# Nanobody substitutions against the molybdopterin synthase sulfur carrier subunit

The target is the molybdopterin synthase sulfur carrier subunit from an Alphaproteobacteria bacterium.

Target sequence: MSGSITLTVNLFGAFRGHENGKPLTLSLPHGATLVQARSALKAALNDHPLIDDSALADETQILPEDAVFERDTQLAILPPVCGG

Starting nanobody sequence: QVQLVESGGGLVQAGGSLRLSCAVSGRTDGLSTVGWFRQAPGKEREFVATINWARGVTLYADSVKGRFTISRDTAKNMVFLQMNSLKIEDTALYYCAVEIIYVRRGSFKIIDEFYWGQGTQVTVSS

Co-folded model of the target and the binder:
């Protein structure tokens, strides 16, 4: 068993309506995928309709679709925005 | 910078209707949440209705559900609030507000900015 990791997810845009915008804490297995993280976020945010169109980012980049999480990580979730 | 100009407020009898408009101009890349808030005399500003600019997903305060409808025109950069079945309790200064989210070019830093209009008065009489 590789144990679990903690993802701390800062909320932006419409997602800030959840619990006065406090960051979400997710506990996931070591090696969890971006798909698994998005699924956990969707559950925690009561199936918010913007989750599937959102981007997850760490401190350096918007995460690619094949990202995996091997350690405790600080994230942001960004709703879709007007692209200009 | 972003500029917001509200219009459409006025005096209306209870049970009547008004339509508020907000023109959004200036730098509009990154528009995320756009919406309406209101402040009655002696009360704190409260959320009324919001719409996600890119996807059109809406959210309403419980006190206005079924009576108010937010909509947007992305070609004209306008947001609207159709207010039906108005009550005396809806009397307030109504503010248009927008949130801009973007990533600063050259570094990865998420910037989250909020802009407010000056407000338009809605007064509902008995």
């Amino acid at each position: 068993m590789s144990g679990s990791i903690t993802l701390t997810v800062n909320l932006f845009g419409a997602f800030r309506g959840h619990e006065n915008g406090k960051p979400l804490t997710l506990s996931l297995p070591h090696g969890a995928t971006l798909v698994q993280a998005r699924s956990a976020l969707k559950a925690a945010l009561n199936d918010h309709p913007l989750i599937d169109d959102s981007a997850l980012a760490d401190e350096t980049q918007i995460l690619p679709e094949d990202a995996v999480f091997e350690r405790d990580t600080q994230l942001a979730i960004l709703p879709p925005v007007c692209g200009g | 910078q972003v500029q917001l100009v509200e219009s459409g407020g006025g005096l209306v009898q209870a049970g009547g209707s008004l339509r508020l408009s907000c023109a959004v101009s200036g730098r509009t890349d990154g528009l995320s949440t756009v919406g309406w808030f209101r402040q009655a005399p002696g009360k704190e500003r409260e959320f009324v209705a919001t719409i996600n600019w890119a996807r059109g997903v809406t959210l309403y305060a419980d006190s206005v559900k079924g009576r108010f409808t937010i909509s947007r025109d992305t070609a004209k950069n306008m947001v609207f609030l159709q207010m039906n079945s108005l009550k005396i309790e809806d009397t307030a200064l109504y503010y248009c507000a927008v949130e801009i989210i973007y990533v600063r070019r050259g570094s990865f830093k998420i910037i989250d900015e909020f802009y407010w209009g000056q407000g338009t008065q809605v007064t509902v009489s008995s």

All structures and binding outcomes described here were computed by a model; none was measured. Residues are numbered sequentially along each chain.

## A54W

The first candidate carried A54W in CDR2 and is predicted to be strongly deleterious, so the starting design remained the template. In the template, the binder's small A54 lay against target residues P80 and V81, in the loop near the target's C-terminus. With tryptophan there, the model could not place the complex with confidence, so no new contacts can be read. A likely reason is size: the much larger indole may not fit where a methyl group did.

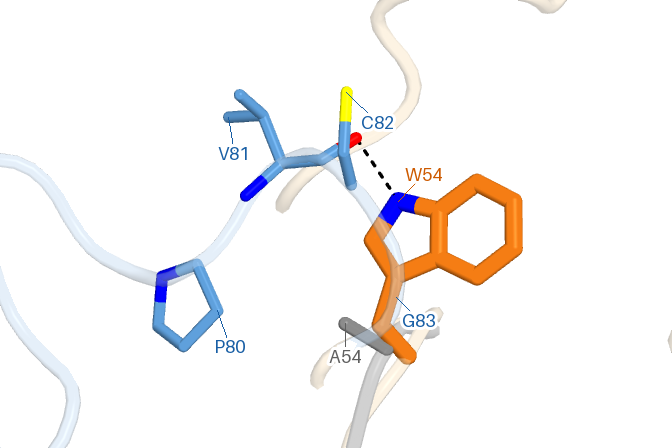
Close-up of A54W, with the old side chain in gray, the new one in orange and target residues P80, V81, C82 and G83 in blue. Here and below, any dashes link polar atoms that lie close in one sampled model; the text counts only contacts that most of the models share.

## D29T + R55H + F108I

This candidate combined D29T in CDR1, R55H in CDR2 and F108I in CDR3. Predicted binding is far weaker, and the template was kept. Binder D29 had only marginal contact with C82, G83 and G84. R55 formed a salt bridge with target D53 and also touched L50 and P80, while F108 covered a patch made of A57, E59, T60, Q61 and I62. The variant's pose was too uncertain to show which contacts survived. Histidine is a weaker positive partner for D53, and isoleucine lacks an aromatic ring, so either change may have contributed; the combination does not separate them.

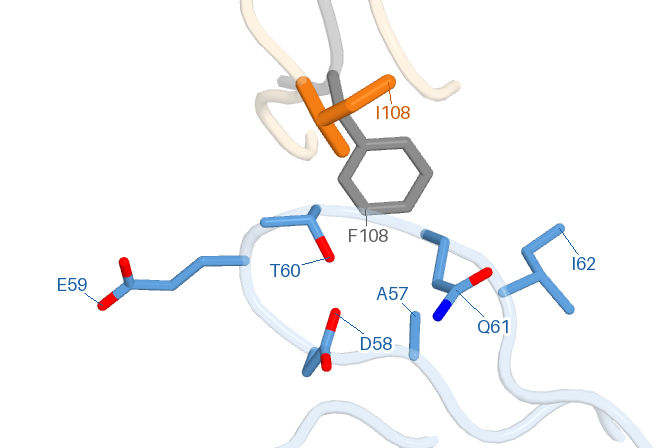
Close-up of F108I, with target residues A57, D58, E59, T60, Q61 and I62.

## L31W

L31W, a single substitution in CDR1, is predicted to be beneficial, and it was carried forward into the template. The backbone hydrogen bond between binder residue 31 and target C82 was the same before and after. Elsewhere, binder D112 gained a hydrogen bond to the backbone of G13, while T33 lost its hydrogen bond to the backbone of A14. The listed contacts therefore do not fully account for the gain. Tryptophan's larger nonpolar surface may help beside C82, but no new side-chain contact was recorded at this step.

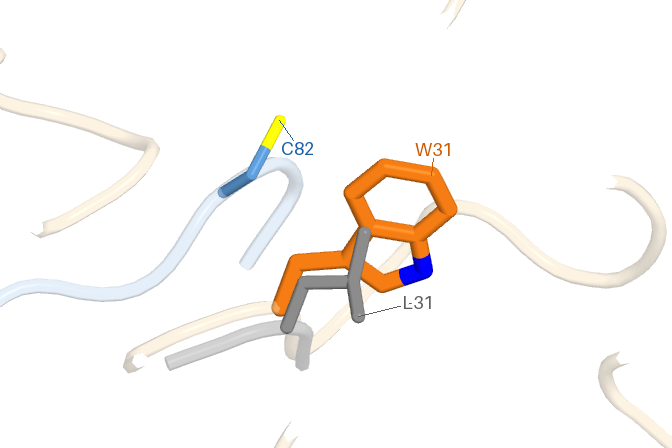
Close-up of L31W, with target residue C82.

## T33D + N52H + A54P

T33D in CDR1 was joined here by N52H and A54P in CDR2. Predicted affinity rises, and all three substitutions entered the template. T33 had only grazed G13 and A14; D33 rested against A14. H52 kept the hydrogen bond to the backbone of P80 that N52 had made, and added P79 and P80 to the existing contact with L50. P54 exchanged contact with P80 for contact with C82, while keeping V81. W31 now also reached C82. There were losses too: R55 no longer lay against D53, though their salt bridge held, E99 lost its packing with G13, and D112 lost its hydrogen bond there. Histidine's larger ring probably helps to cover L50 and the prolines, but the three effects cannot be separated.

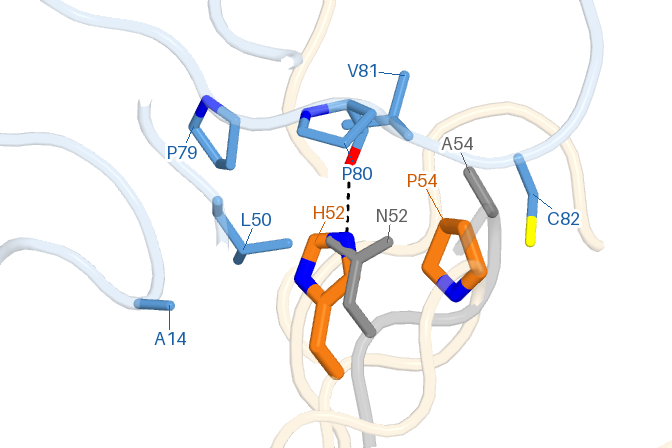
Close-up of N52H and A54P, with target residues A14, L50, P79, P80, V81 and C82.

## E99R

In CDR3, E99R reversed a charge, and the modelled interface deteriorates sharply. The template did not change. E99 had formed a salt bridge with target R16 and a hydrogen bond to the backbone of G13. R99 instead bonded to the backbone of P79 and touched V81, and the whole binder settled in a shifted pose. Like charges offer a probable explanation: arginine cannot pair with R16 and would tend to repel it.

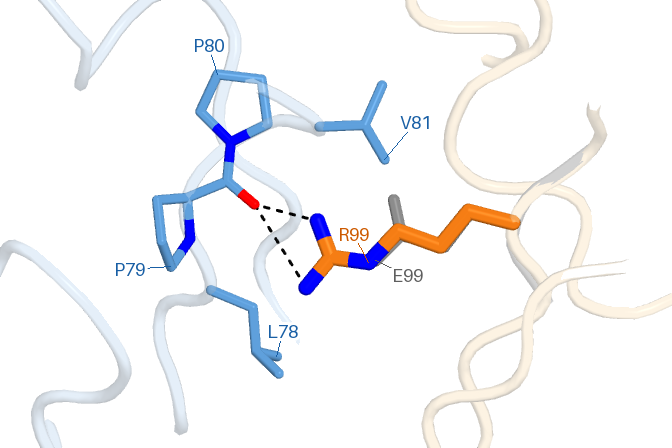
Close-up of E99R, with the old binder laid onto the new pose and target residues L78, P79, P80 and V81.

## D33P

D33P altered the CDR1 position that had just become aspartate. It is predicted to be very harmful, and D33 was retained. In the template, D33 sat against target A14; the proline variant gave no reliable pose, so its contacts are unknown. Proline restricts the backbone and may not suit this part of the loop, although the contacts themselves cannot confirm that.

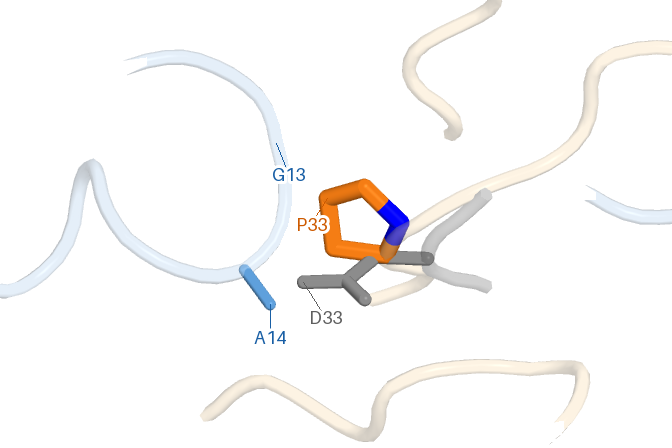
Close-up of D33P, with target residues G13 and A14.

## D29E + P54I + F114L

With D29E in CDR1, P54I in CDR2 and F114L in CDR3, predicted binding is weaker, though not drastically so. The template stood. E29 made firmer contact with G83 and G84 than D29 had, and D33 gained a hydrogen bond to the backbone of A14. Against that, I54 kept C82 but lost V81, L114 retained only a slight touch on R16, and W31 lost its packing against C82. The reduced contact around C82 and R16 plausibly outweighed the gains, but no single substitution can be blamed.

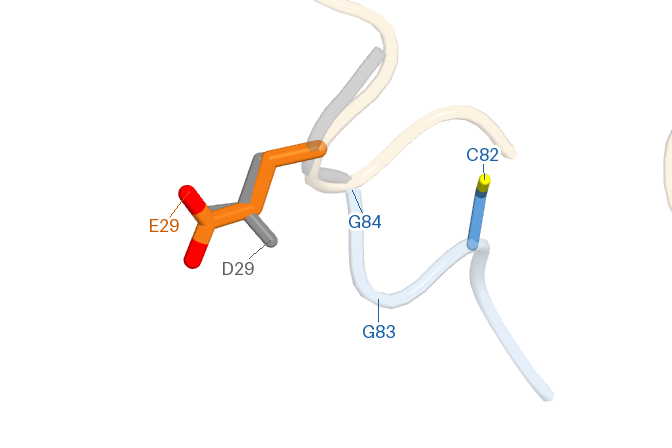
Close-up of D29E, with target residues C82, G83 and G84.

## G30R + F108L

G30R in CDR1 was paired with F108L in CDR3, and the pair is predicted to be highly deleterious. Neither was carried forward. G30 had shared a backbone hydrogen bond with C82; R30 only skimmed V81 and C82. The neighboring W31 lost both its backbone bond and its packing at C82, and W53 lost its contact there as well. At the other site, L108 still met T60 and Q61 but no longer covered A57, E59 or I62. A long charged side chain in place of glycine probably disturbed the C82 contacts, while leucine offered less surface than phenylalanine.

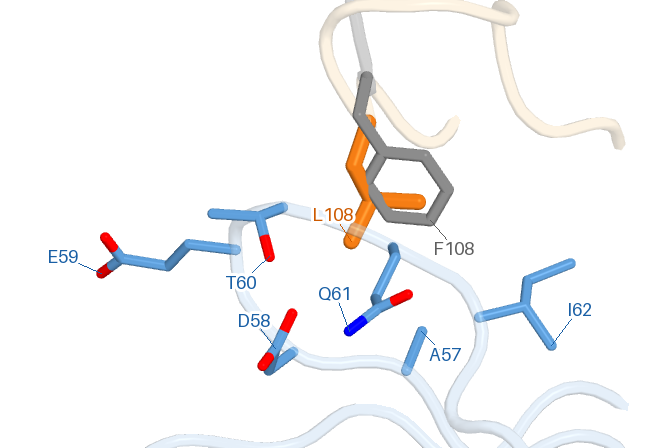
Close-up of F108L, with target residues A57, D58, E59, T60, Q61 and I62.

## R55S + F114L

This candidate changed R55 to serine in CDR2 and F114 to leucine in CDR3. Predicted affinity falls steeply, leaving the template as it was. R55 had held a salt bridge with target D53 and contacted L50 and P80; S55 merely brushed L50. F114's contact with R16 also dwindled when leucine replaced it. Serine is short and uncharged, so the loss of the pairing with D53 is a reasonable explanation, though F114L may have added to the damage.

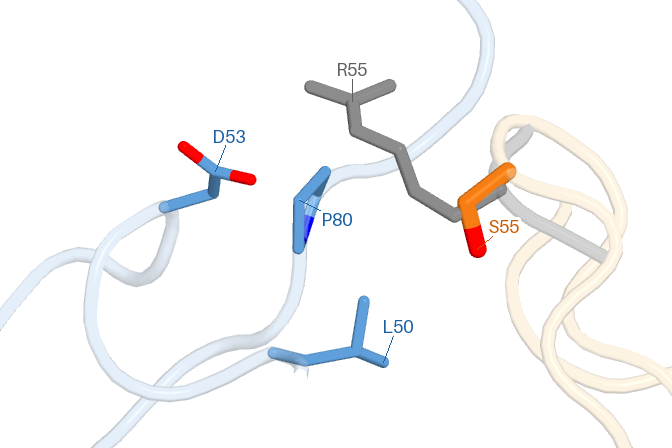
Close-up of R55S, with target residues L50, D53 and P80.

## G30R + F108Y

G30R appeared again, this time with F108Y. The candidate is predicted to be severely harmful, and the template was unchanged. R30 again lost the backbone hydrogen bond with C82, and W31 lost its backbone bond and packing at the same residue. Y108 touched T60 and Q61 but not A57, E59 or I62. Tyrosine keeps the aromatic ring yet adds a polar hydroxyl, which may suit this patch less well. Because G30R was also present, the effect of tyrosine alone remains unknown.

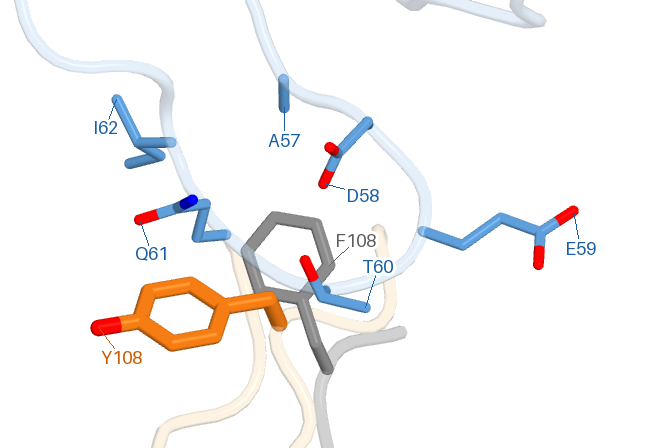
Close-up of F108Y, with target residues A57, D58, E59, T60, Q61 and I62.

## H52D + R55A

Two CDR2 residues changed together, H52D and R55A, and the modelled interface deteriorates greatly. Both template residues were kept. D52 retained contact with L50 but gave up P79, P80 and the hydrogen bond to the backbone of P80. A55 had no steady target contact, so the salt bridge with D53 disappeared. P54 gained contact with P80, which evidently did not compensate. Replacing a positive side chain with a small neutral one probably weakened the hold on D53, but H52D could also have contributed.

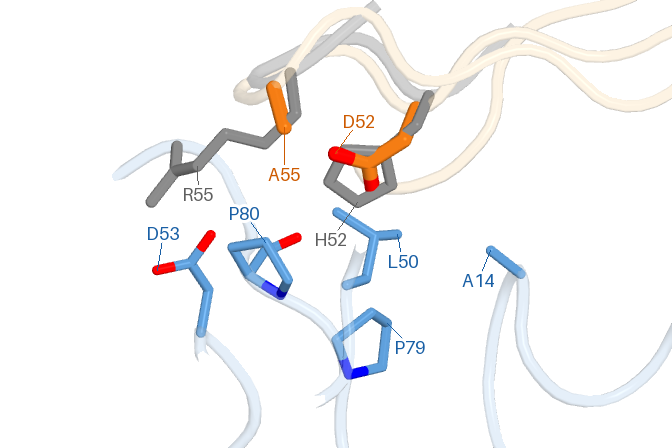
Close-up of H52D and R55A, with target residues A14, L50, D53, P79 and P80.

## P54F + I110L

P54F in CDR2 and I110L in CDR3 were tested together. Predicted binding is far weaker, so neither was adopted. P54 had rested against V81 and C82, and I110 against F12 and L78. The variant could not be posed with confidence, which leaves its contacts unreadable. The bulk of phenylalanine at position 54 is a possible cause; isoleucine and leucine are similar in size and polarity, but a contribution from I110L cannot be excluded.

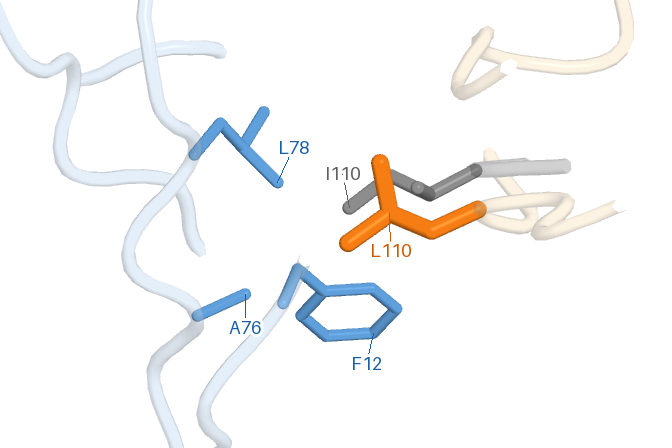
Close-up of I110L, with target residues F12, A76 and L78.

## D33I

D33I, tested alone in CDR1, is predicted to be neutral. The template kept its aspartate. D33 had touched A14; I33 touched both G13 and A14, and H52 also gained contact with A14. These extra contacts brought no clear predicted gain. The result suggests that a negative charge is not essential at position 33, since a nonpolar side chain is tolerated equally well.

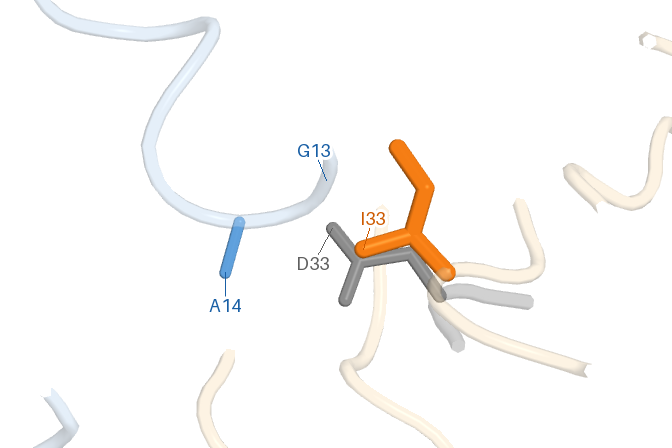
Close-up of D33I, with target residues G13 and A14.

## D29A + S107P

D29A in CDR1 and S107P in CDR3 formed the next candidate. The pair is predicted to be strongly beneficial, and both substitutions joined the template. Yet A29 only grazed C82, G83 and G84, just as D29 had, and neither S107 nor P107 made steady contact with the target. The contacts therefore do not explain this large improvement, nor do they show which substitution produced it.

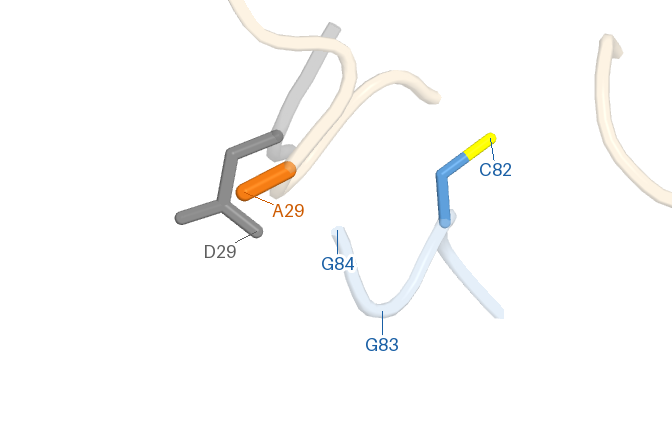
Close-up of D29A, with target residues C82, G83 and G84.

## G30A + L59V

Combining G30A in CDR1 with L59V in CDR2 is predicted to be harmful, by a plain margin. The template was retained. A30 lost the backbone hydrogen bond with C82, and both W31 and W53 lost their packing against that residue. L59 had rested on target G17, whereas the shorter V59 made only light contact with A14 and G17. Even a small addition at position 30 may disturb the C82 contacts, although L59V could share responsibility.

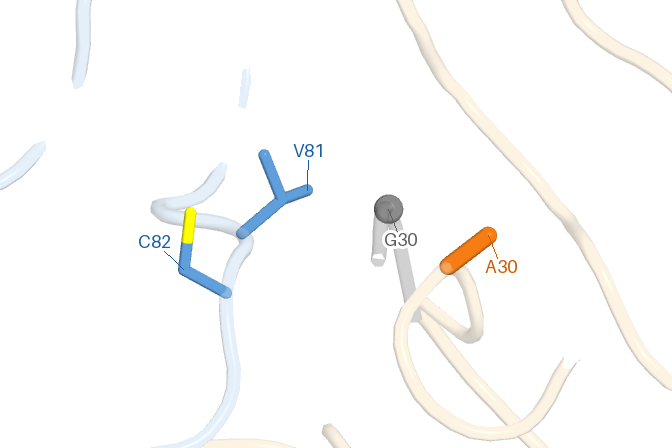
Close-up of G30A, with target residues V81 and C82.

## G30I + H52K

With G30I in CDR1 and H52K in CDR2, predicted affinity drops heavily, and the template again stayed the same. G30 had supplied the backbone hydrogen bond with C82; H52 had contacted L50 and P80 and bonded to the backbone of P80. No trustworthy pose emerged for the variant, so the fate of those contacts is unknown. Lysine's flexible, charged chain may suit the nonpolar surface of L50 and P80 less well than histidine's ring, but G30I is an equally plausible source of harm.

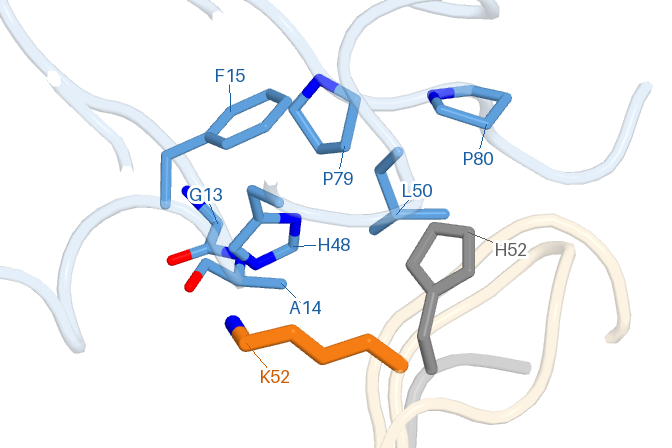
Close-up of H52K, with the variant laid onto the earlier design's pose and target residues G13, A14, F15, H48, L50, P79 and P80.

## T28I + E99P

T28I in CDR1 and E99P in CDR3 made up this candidate, which is predicted to be markedly deleterious. Neither was kept. I28 grazed C82 much as T28 had. P99, however, lost the salt bridge with R16 and made only slight contact with G13. D33 gained contact with G13 and a hydrogen bond to the backbone of A14, and framework residue F47 reached G17, while R55 lost contact with P80. The missing negative charge opposite R16 is the likeliest explanation, as the gains elsewhere did not offset it.

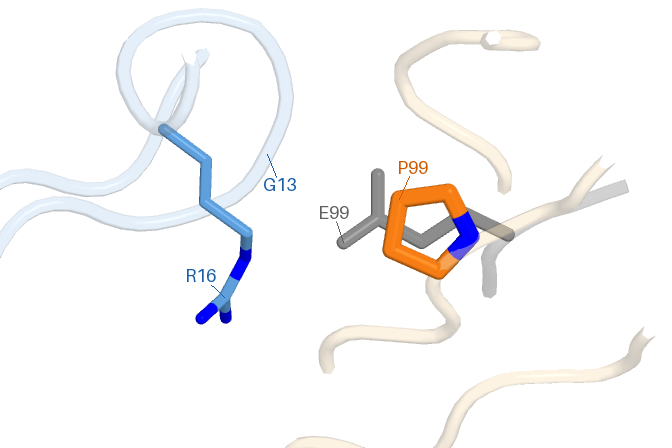
Close-up of E99P, with target residues G13 and R16.

## Overall best design

The best design was the template after D29A + S107P. Relative to the start, it carries D29A, L31W, T33D, N52H, A54P and S107P, and its predicted binding is far stronger.

Final nanobody sequence: QVQLVESGGGLVQAGGSLRLSCAVSGRTAGWSDVGWFRQAPGKEREFVATIHWPRGVTLYADSVKGRFTISRDTAKNMVFLQMNSLKIEDTALYYCAVEIIYVRRGPFKIIDEFYWGQGTQVTVSS

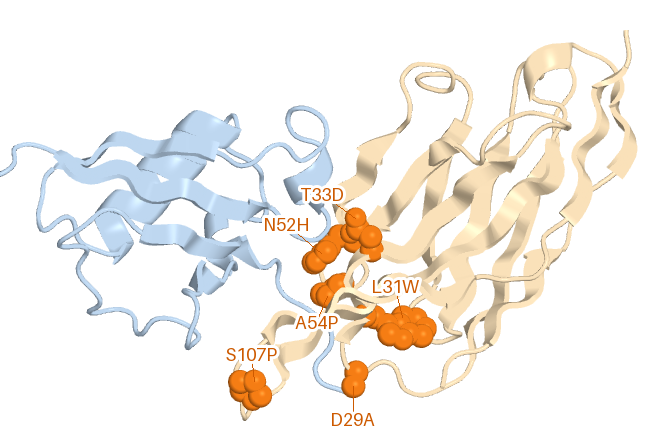
The whole final complex, with the target in pale blue, the binder in pale orange and the side chains that differ from the start as orange spheres.

## What this target wants from a binder

The predictions favor a CDR1 that stays close to target C82. Glycine at position 30 appears valuable: arginine, alanine and isoleucine all accompanied weaker predicted binding, though always alongside another substitution. Tryptophan at position 31 is supported by a single-substitution test. Position 33 accepts aspartate or isoleucine, but not proline.

In CDR2, position 52 favors histidine, which can cover L50 and P80 and bond to the latter's backbone; aspartate and lysine appeared only in losing combinations. Position 54 favors compact proline, and tryptophan is best avoided. Position 55 calls for a long, positive side chain to pair with D53. Histidine, serine and alanine all fared badly there, again in combinations.

In CDR3, a negative side chain at position 99 suits R16, and arginine is clearly disfavored. Phenylalanine at position 108 covers the patch from A57 to I62 more fully than leucine or tyrosine did, but no test isolated it. D112, which also pairs with R16, and I110, which meets F12 and L78, appear worth keeping, although D112 was never varied and I110 was changed only in combination. Finally, D29A + S107P is favored as a pair; its benefit lies beyond what the contacts can explain.